Researcher: The target is a lactococcin 972 family bacteriocin from Micrococcales: MNIRRTVAGVILALSLASSGGAAAMAASIVPAEGGVWNYGVSAGVHLYSDYFNQNKCHGTSTQNDWGSSSSPNVAANSWANNSQPTTKFQNNRAYYRVC

The starting binder is an antibody Fv: VH: QVQLVQSGAEVKKPGASVKVSCKASGYTFTDHYLNWMRQAPGQGLEWMGWIHPYLGATKYADKFQGRVTFTLDTSISTAYMELSRLRSDDTAVYYCARRNKKEYAFSYWGQGTLVTVSS VL: DVVMTQSPLSLPVTLGQPASISCRSSQSLDFYDDGSYLHWYLQKPGQSPQLLIYKASNRFSGVPDRFSGSGSGTDFTLKISRVEAEDVGVYYCMQNIGEPYTFGQGTKLEIK

Modelled complex:
Amino acid sequence: MNIRRTVAGVILALSLASSGGAAAMAASIVPAEGGVWNYGVSAGVHLYSDYFNQNKCHGTSTQNDWGSSSSPNVAANSWANNSQPTTKFQNNRAYYRVC
Amino acid sequence: QVQLVQSGAEVKKPGASVKVSCKASGYTFTDHYLNWMRQAPGQGLEWMGWIHPYLGATKYADKFQGRVTFTLDTSISTAYMELSRLRSDDTAVYYCARRNKKEYAFSYWGQGTLVTVSS
Amino acid sequence: DVVMTQSPLSLPVTLGQPASISCRSSQSLDFYDDGSYLHWYLQKPGQSPQLLIYKASNRFSGVPDRFSGSGSGTDFTLKISRVEAEDVGVYYCMQNIGEPYTFGQGTKLEIK
């Protein structure tokens, strides 16, 4: 079985749209593979990456200076969720994948 | 020089609890995950879980969920592993190890703590 | 759980000869653009494990260059180009791509 991982990583920019004066960095996009990908750093404590895809099995992961974390692969029409602690708004990466 | 120094050997009866300490030095304690492993006599290594000293977040391997607790005292750079309702098959050397950021591996290990559970 | 399978489990070697240890995983250990999350440890007699190779092929600081690692996906190899007496012990591969983190059974290297 050929399992294809789509490597799509985003280095979270500290200057991204912190609307309303919040310290959190957050993004919500529609990836080329479809679905909704939400990722960010909330108030310097959690790095998260959440991905929903209605058509494909999928997963999500995070990486920072402390290490890496992954969700399991999940079936279509489910959320894949992943978070880990962070102390910085920089050097954080979020990933999504389709199967 | 990163060091992890563990508490001494313990002998316990079945049903008791044991608390093993792991004192860290030579680095900023809150910057790295600490992991706990064990090794039964003549056996391989088994991961028990991790604790992150900054937020106190923990993960326990399912096998130990409900019996193991990781705690911290950040004022003395010390982590603790407590295992309750001990059984004879909990006899093992228990290790703490630091998971390094770059390597994402257990780069520094404590010397180990032998816990013997016997009636 | 990711199952890690080492071979051989016992490895008698003549001093100065090469040695090779295989590790296979039940799932891919590759993490995007950050390599494979497969690590090798040596536990010398009476000692704690020590890190040799991280992320499949990178030598940890202070590890002699006679040790090398290779592989990706599910197949990995540790090689020692010329075995020395200080290399005696049990070698473990470990994955931490997913929890629980799991170790291979160990390969006991002995001088014959």
């Amino acid at each position: 079985m050929n399992i294809r991982r789509t490597v799509a990583g985003v280095i979270l920019a500290l200057s991204l749209a912190s609307s309303g004066g919040a310290a959190a960095m957050a993004a919500s996009i529609v990836p080329a593979e479809g679905g909704v990908w939400n990722y960010g750093v909330s108030a310097g404590v959690h790095l998260y990456s959440d991905y929903f895809n209605q058509n494909k099995c999928h997963g999500t992961s995070t990486q920072n200076d402390w290490g890496s974390s992954s969700s399991p692969n999940v079936a279509a029409n489910s959320w894949a969720n992943n978070s880990q602690p962070t102390t910085k708004f920089q050097n954080n990466r979020a990933y999504y994948r389709v199967c | 020089q990163v060091q992890l120094v563990q508490s001494g050997a313990e002998v316990k009866k079945p049903g008791a609890s044991v608390k093993v300490s792991c004192k860290a030095s030579g680095y900023t304690f809150t910057d790295h995950y600490l992991n706990w492993m064990r090794q039964a006599p003549g056996q391989g290594l088994e991961w028990m879980g991790w604790i992150h000293p900054y937020l106190g977040a923990t993960k326990y391997a399912d096998k130990f969920q409900g019996r193991v607790t990781f705690t911290l005292d950040t004022s003395i750079s010390t982590a603790y592993m407590e295992l309750s309702r001990l059984r004879s098959d909990d006899t093992a050397v228990y290790y703490c190890a630091r998971r390094n950021k770059k390597e994402y591996a257990f780069s520094y290990w404590g010397q180990g703590t032998l816990v013997t559970v016997s009636s | 759980d990711v199952v890690m399978t080492q071979s051989p489990l016992s490895l008698p070697v003549t001093l100065g000869q090469p040695a090779s240890i295989s590790c296979r995983s039940s799932q891919s250990l590759d993490f995007y653009d950050d390599g494979s999350y497969l690590h090798w440890y040596l536990q010398k007699p009476g000692q704690s494990p020590q890190l040799l190779i991280y992320k499949a092929s990178n030598r940890f600081s202070g590890v002699p260059d006679r040790f090398s690692g290779s592989g990706s996906g599910t197949d990995f190899t540790l090689k020692i180009s010329r075995v020395e007496a200080e290399d005696v012990g049990v070698y473990y591969c470990m994955q931490n791509i997913g929890e629980p983190y799991t170790f291979g059974q160990g390969t006991k290297l002995e001088i014959k």

How does it sit?

Modeller: Every structure and outcome here is computed rather than measured. Numbering runs sequentially along each chain. HC and LC mark the binder's heavy and light chains, and residues with neither label belong to the target.

HC Tyr33, His52, Tyr54 and Lys101 gather around target Trp66. In CDR-L1, LC Phe31 and Tyr32 cover a strand surface that includes target Ser61 and Tyr95. Each mutant is compared with the reference, meaning the best design so far.

Researcher: Predict the consequence of HC R99Y for target engagement.

Modeller: Probably weaker engagement. The CDR-H3 arginine only grazes target Trp66, while tyrosine rests against Gly67. Some contacts form elsewhere, but HC Tyr104 and LC Tyr37 lose their hydrogen bonds to target Ser68, and LC Asp33 loses its bond to target Tyr95. In this setting, those losses may outweigh the gains.

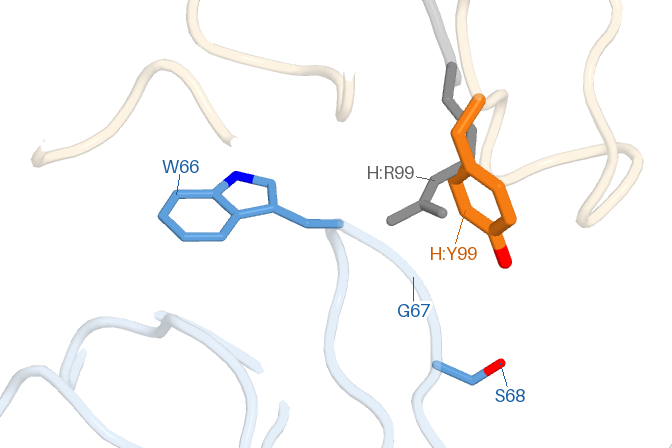
HC R99Y beside target Trp66, Gly67 and Ser68, with the old side chain gray, the new one orange and the target's residues blue. Dashes in these pictures mark polar contacts in a single prediction; some don't hold up in repeat predictions, and the text doesn't count them.

Researcher: Should I prioritize LC D33G?

Modeller: No, predicted binding falls. This CDR-L1 aspartate forms a salt bridge with target Arg93 and a hydrogen bond with Tyr95. Glycine has no side chain for either and may loosen the loop, though the mutant yields no reliable pose to check.

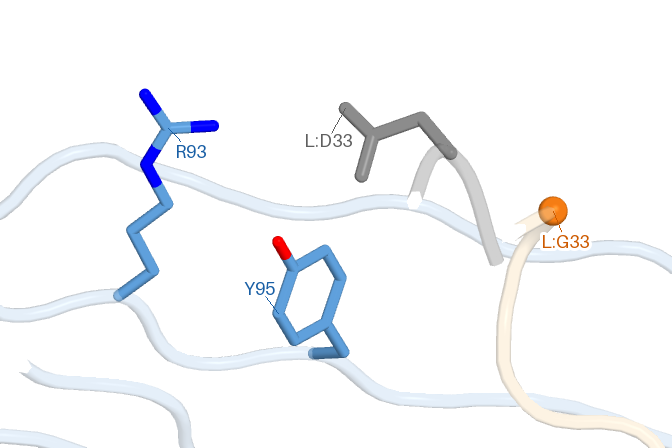
LC D33G with target Arg93 and Tyr95.

Researcher: So if I introduce HC R99N, HC Y104F and LC F31Y, does binding go down?

Modeller: Yes, it is predicted to drop sharply. In the reference, HC Arg99 skims target Trp66, HC Tyr104 hydrogen-bonds to the target's Ser68 backbone, and LC Phe31 nestles among target Ser61, Gln63, Ser68 and Tyr95. One ring loses a hydroxyl and the other gains one, but the mutant cannot be placed reliably, and no mutation can be singled out.

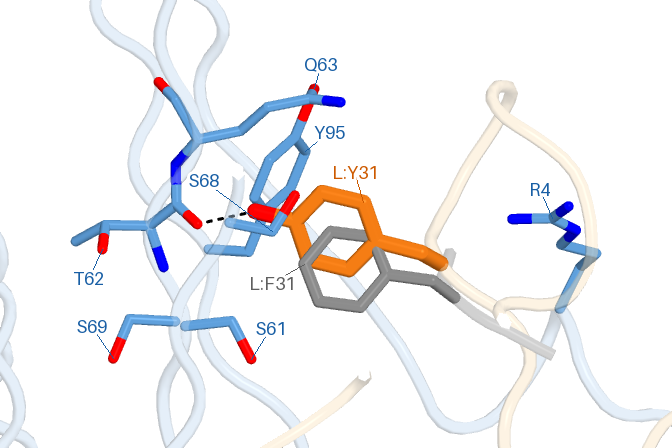
LC F31Y with target Ser61, Gln63, Ser68 and Tyr95.

Researcher: What happens to binding in the LC D30H mutant?

Modeller: It likely goes down a long way. This CDR-L1 aspartate has no persistent target contact, and the mutant's placement is uncertain, so contacts do not explain the loss.

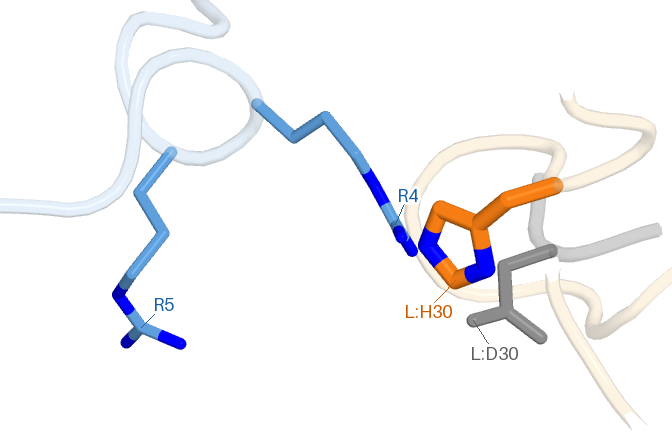
LC D30H with target Arg4 and Arg5.

Researcher: Do HC L55V, LC F31P and LC I97S disrupt association?

Modeller: Yes, modelled association is severely disrupted, with no dependable pose. HC Leu55 normally leans on target Val45 and Pro85, while LC Ile97 just brushes target Ser70. Both get shorter, and proline removes the LC Phe31 ring while constraining the backbone. Any of these could contribute.

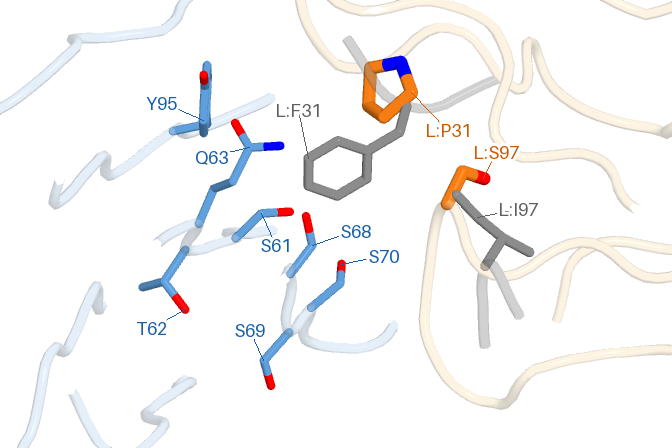
LC F31P and I97S with target Ser61, Gln63, Ser70 and Tyr95.

Researcher: Could HC A57E boost binding?

Modeller: Yes, it likely does. The CDR-H2 alanine scarcely reaches target Pro85, whereas the longer glutamate hydrogen-bonds to His46. Reaching that polar partner seems to outweigh losing the backbone hydrogen bond from HC Asp31 to target Trp66. This mutant becomes the reference.

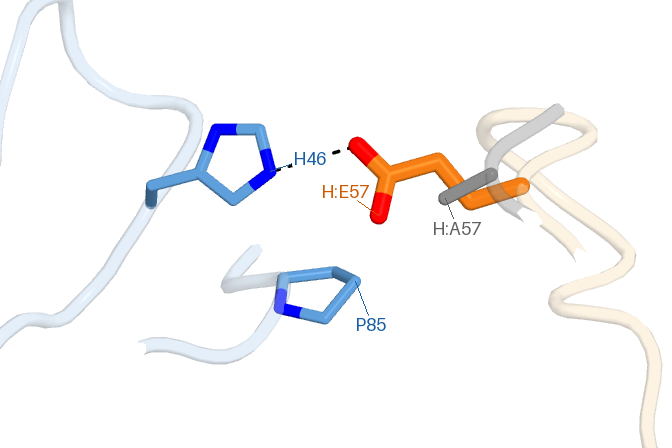
HC A57E with target His46 and Pro85.

Researcher: Predict the consequence of HC D31V with LC F31T.

Modeller: Probably much weaker engagement, and no clear pose emerges. HC Asp31 now only grazes target Trp66, while LC Phe31 spans the strand surface. A small, branched threonine is unlikely to cover the same area, although the two mutations are not separated.

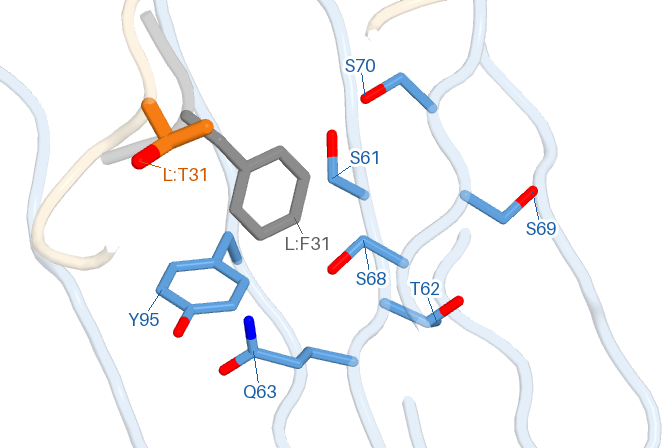
LC F31T laid onto the earlier design's pose, with target Ser61, Gln63, Ser68 and Tyr95.

Researcher: Should I prioritize HC Y33I, HC E103I and LC D33N together?

Modeller: No, binding is expected to fall. HC Ile33 still meets target Trp66, and HC position 103 has no lasting contact either way. Neutral LC Asn33 gives up the salt bridge to target Arg93 and the hydrogen bond to Tyr95. Bonds to target Ser68 also go, and new ones to the backbone of Asn64 and Trp66 apparently do not compensate.

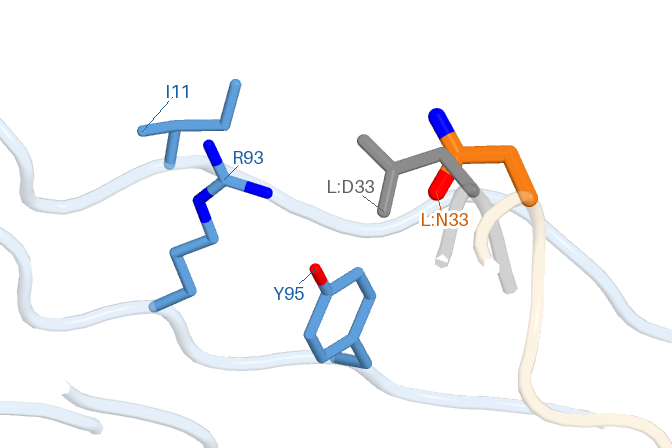
LC D33N with target Ile11, Arg93 and Tyr95.

Researcher: So if I introduce HC T30L, LC Y32N and LC D34N, does binding go down?

Modeller: Yes, the predicted drop is large, and the pose is unresolved. HC Thr30 is marginal at target Trp66, but LC Asp34 hydrogen-bonds to target Gln63. LC Tyr32 bonds to target Ser61 and Arg97 and lies against Tyr95. Asparagine lacks its ring and reach, which may be part of the cost.

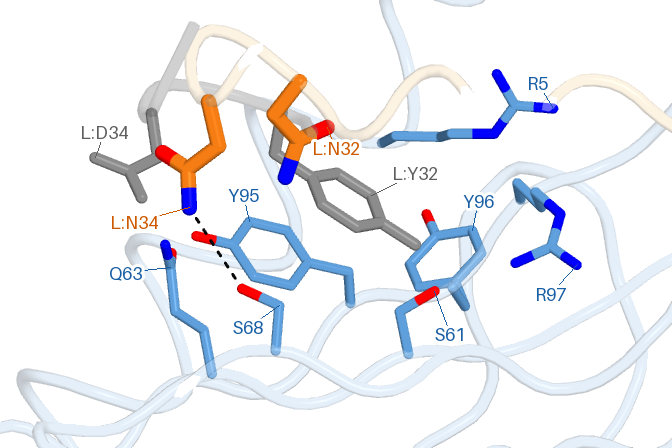
LC Y32N and D34N with target Ser61, Gln63, Tyr95 and Arg97.

Researcher: What happens with HC R99Y, HC S107D and LC Y37F?

Modeller: Binding likely goes up. HC Tyr99 again trades a faint touch on target Trp66 for contact with Gly67, and HC position 107 stays without a steady partner. LC Phe37 still rests on target Ser68 but lacks the hydroxyl that bonded to it and to Gln63. HC Tyr104 switches its hydrogen bond from target Ser68 to Gln63, and LC Asp33 loses its links to target Arg93 and Tyr95.

Since HC R99Y fared worse alone in the starting design, its effect may depend on its surroundings. All three mutations enter the reference.

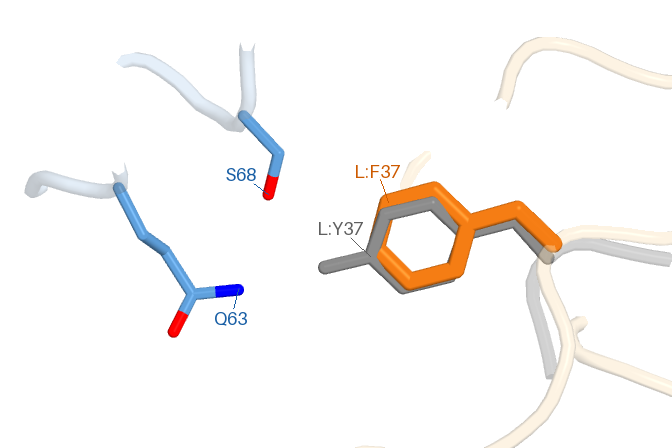
LC Y37F with target Gln63 and Ser68.

Researcher: Do HC Y104Q and LC G98Q disrupt association?

Modeller: No, predicted association is promoted. HC Gln104 hydrogen-bonds to target Ser68, where tyrosine lay against it and bonded to Gln63. In CDR-L3, LC Gln98 reaches target Pro72, where glycine had no steady contact, and LC Tyr32 picks up target Val7. Either the polar fit or the wider footprint could help. Both mutations join the reference.

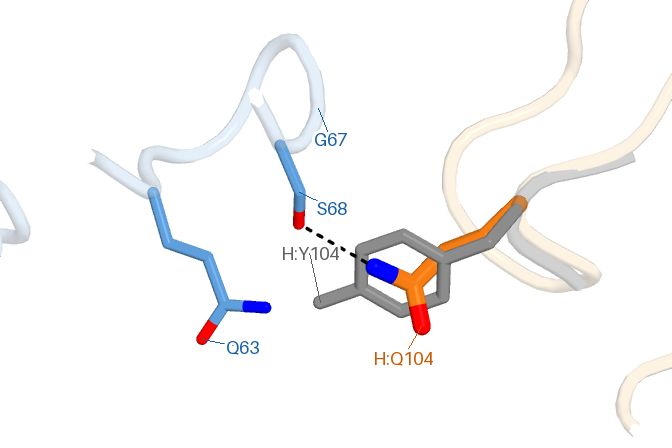
HC Y104Q with target Gln63, Gly67 and Ser68.

Researcher: Could HC P53M with LC Y32H boost binding?

Modeller: No, it likely reduces binding greatly, leaving no trustworthy pose. HC Pro53 sits against target Trp66 and may brace CDR-H2. Histidine may be too short to reproduce the bonds from LC Tyr32 to target Ser61 and Arg97. Either change could be responsible.

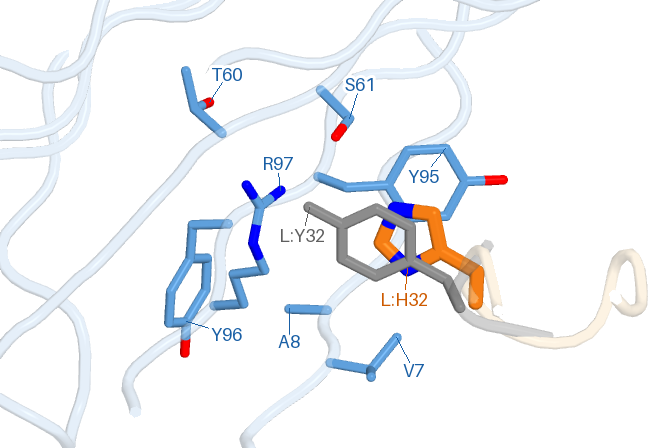
LC Y32H laid onto the earlier design's pose, with target Val7, Ser61, Tyr95 and Arg97.

Researcher: Predict the consequence of LC F31H.

Modeller: Probably far weaker engagement. Phenylalanine covers target Ser61, Gln63, Ser68 and Tyr95, while histidine meets Thr6 and Tyr95 in a shifted pose. New backbone bonds form to target Trp66, but HC Tyr54 leaves target Trp66 and Thr87, and HC Leu55 leaves target Val45. This lone mutation suggests that the larger, nonpolar ring helps position the whole Fv.

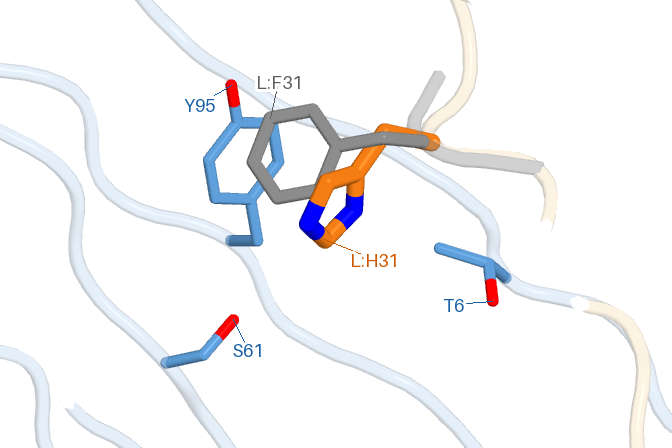
LC F31H with target Thr6, Ser61 and Tyr95, the old binder laid onto the new pose.

Researcher: Should I prioritize LC S28D with LC F31N?

Modeller: No, computed binding falls steeply. LC position 28 only skims target Arg5 either way, and LC Asn31 keeps just target Tyr95 from the ring's contacts. The binder shifts again, with HC Tyr54 and Lys101 coming off target Trp66, consistent with a positioning role for phenylalanine.

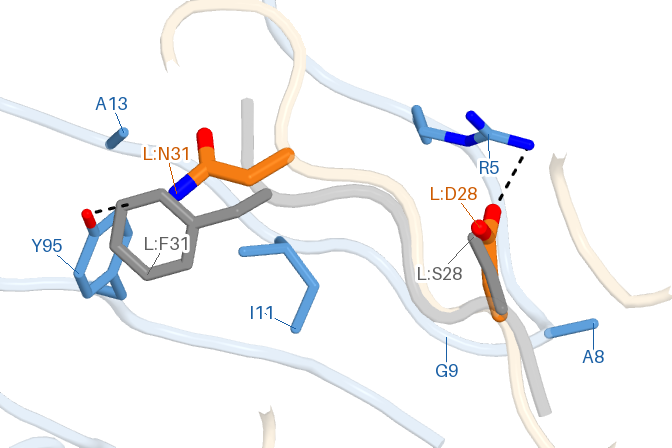
LC F31N and S28D with target Arg5 and Tyr95, the old binder laid onto the new pose.

Researcher: So if I introduce HC W50M, LC I97Y and LC Q98H, does binding go down?

Modeller: No, it is predicted to hold about steady. LC Tyr97 turns a light touch on target Ser70 into close contact and a backbone hydrogen bond. However, HC Met50 loses tryptophan's contact with target Pro85, and LC His98 exchanges target Pro72 for faint contacts with Ser71 and Arg97. Gains and losses here and elsewhere seem to cancel, so the reference stays.

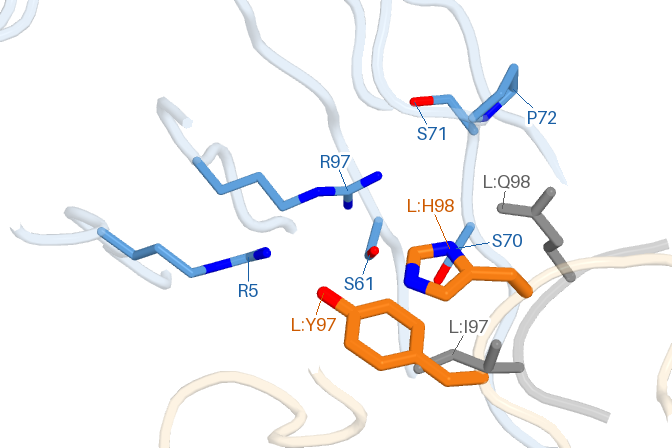
LC I97Y and Q98H with target Ser70, Ser71, Pro72 and Arg97.

Researcher: Which design is best overall?

Modeller: The one carrying HC A57E, R99Y, Y104Q and S107D with LC Y37F and G98Q: VH: QVQLVQSGAEVKKPGASVKVSCKASGYTFTDHYLNWMRQAPGQGLEWMGWIHPYLGETKYADKFQGRVTFTLDTSISTAYMELSRLRSDDTAVYYCARYNKKEQAFDYWGQGTLVTVSS VL: DVVMTQSPLSLPVTLGQPASISCRSSQSLDFYDDGSFLHWYLQKPGQSPQLLIYKASNRFSGVPDRFSGSGSGTDFTLKISRVEAEDVGVYYCMQNIQEPYTFGQGTKLEIK

It is predicted to bind far better than the start, with a confidently modelled interface.

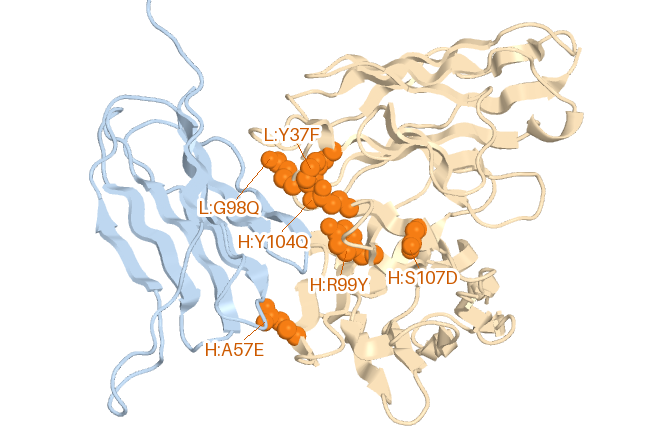
The final complex, with the target pale blue, the binder pale orange and side chains that differ from the start as orange spheres.

Researcher: What does this target want from a binder?

Modeller: The predictions favor two aromatic patches. HC Tyr33, His52 and Tyr54, helped by HC Pro53 and Lys101, surround target Trp66, with HC Trp50 and Leu55 against target Pro85. On the strands, they favor phenylalanine at LC 31 and, on evidence from combined mutants, tyrosine at LC 32 to reach target Ser61 and Arg97.

Around these, they favor polar partners: HC Glu57 for target His46, HC Gln104 for target Ser68 and LC Asp34 for target Gln63. HC Tyr99, LC Phe37 and LC Gln98 supply contact with target Gly67, Ser68 and Pro72, respectively. Of the retained mutations, only HC A57E is supported on its own.

They argue against replacing LC Asp30 or Asp33, although neither has a steady contact in the final model. Above all, they disfavor smaller or more polar residues at LC 31, since every mutant lacking that phenylalanine fares far worse.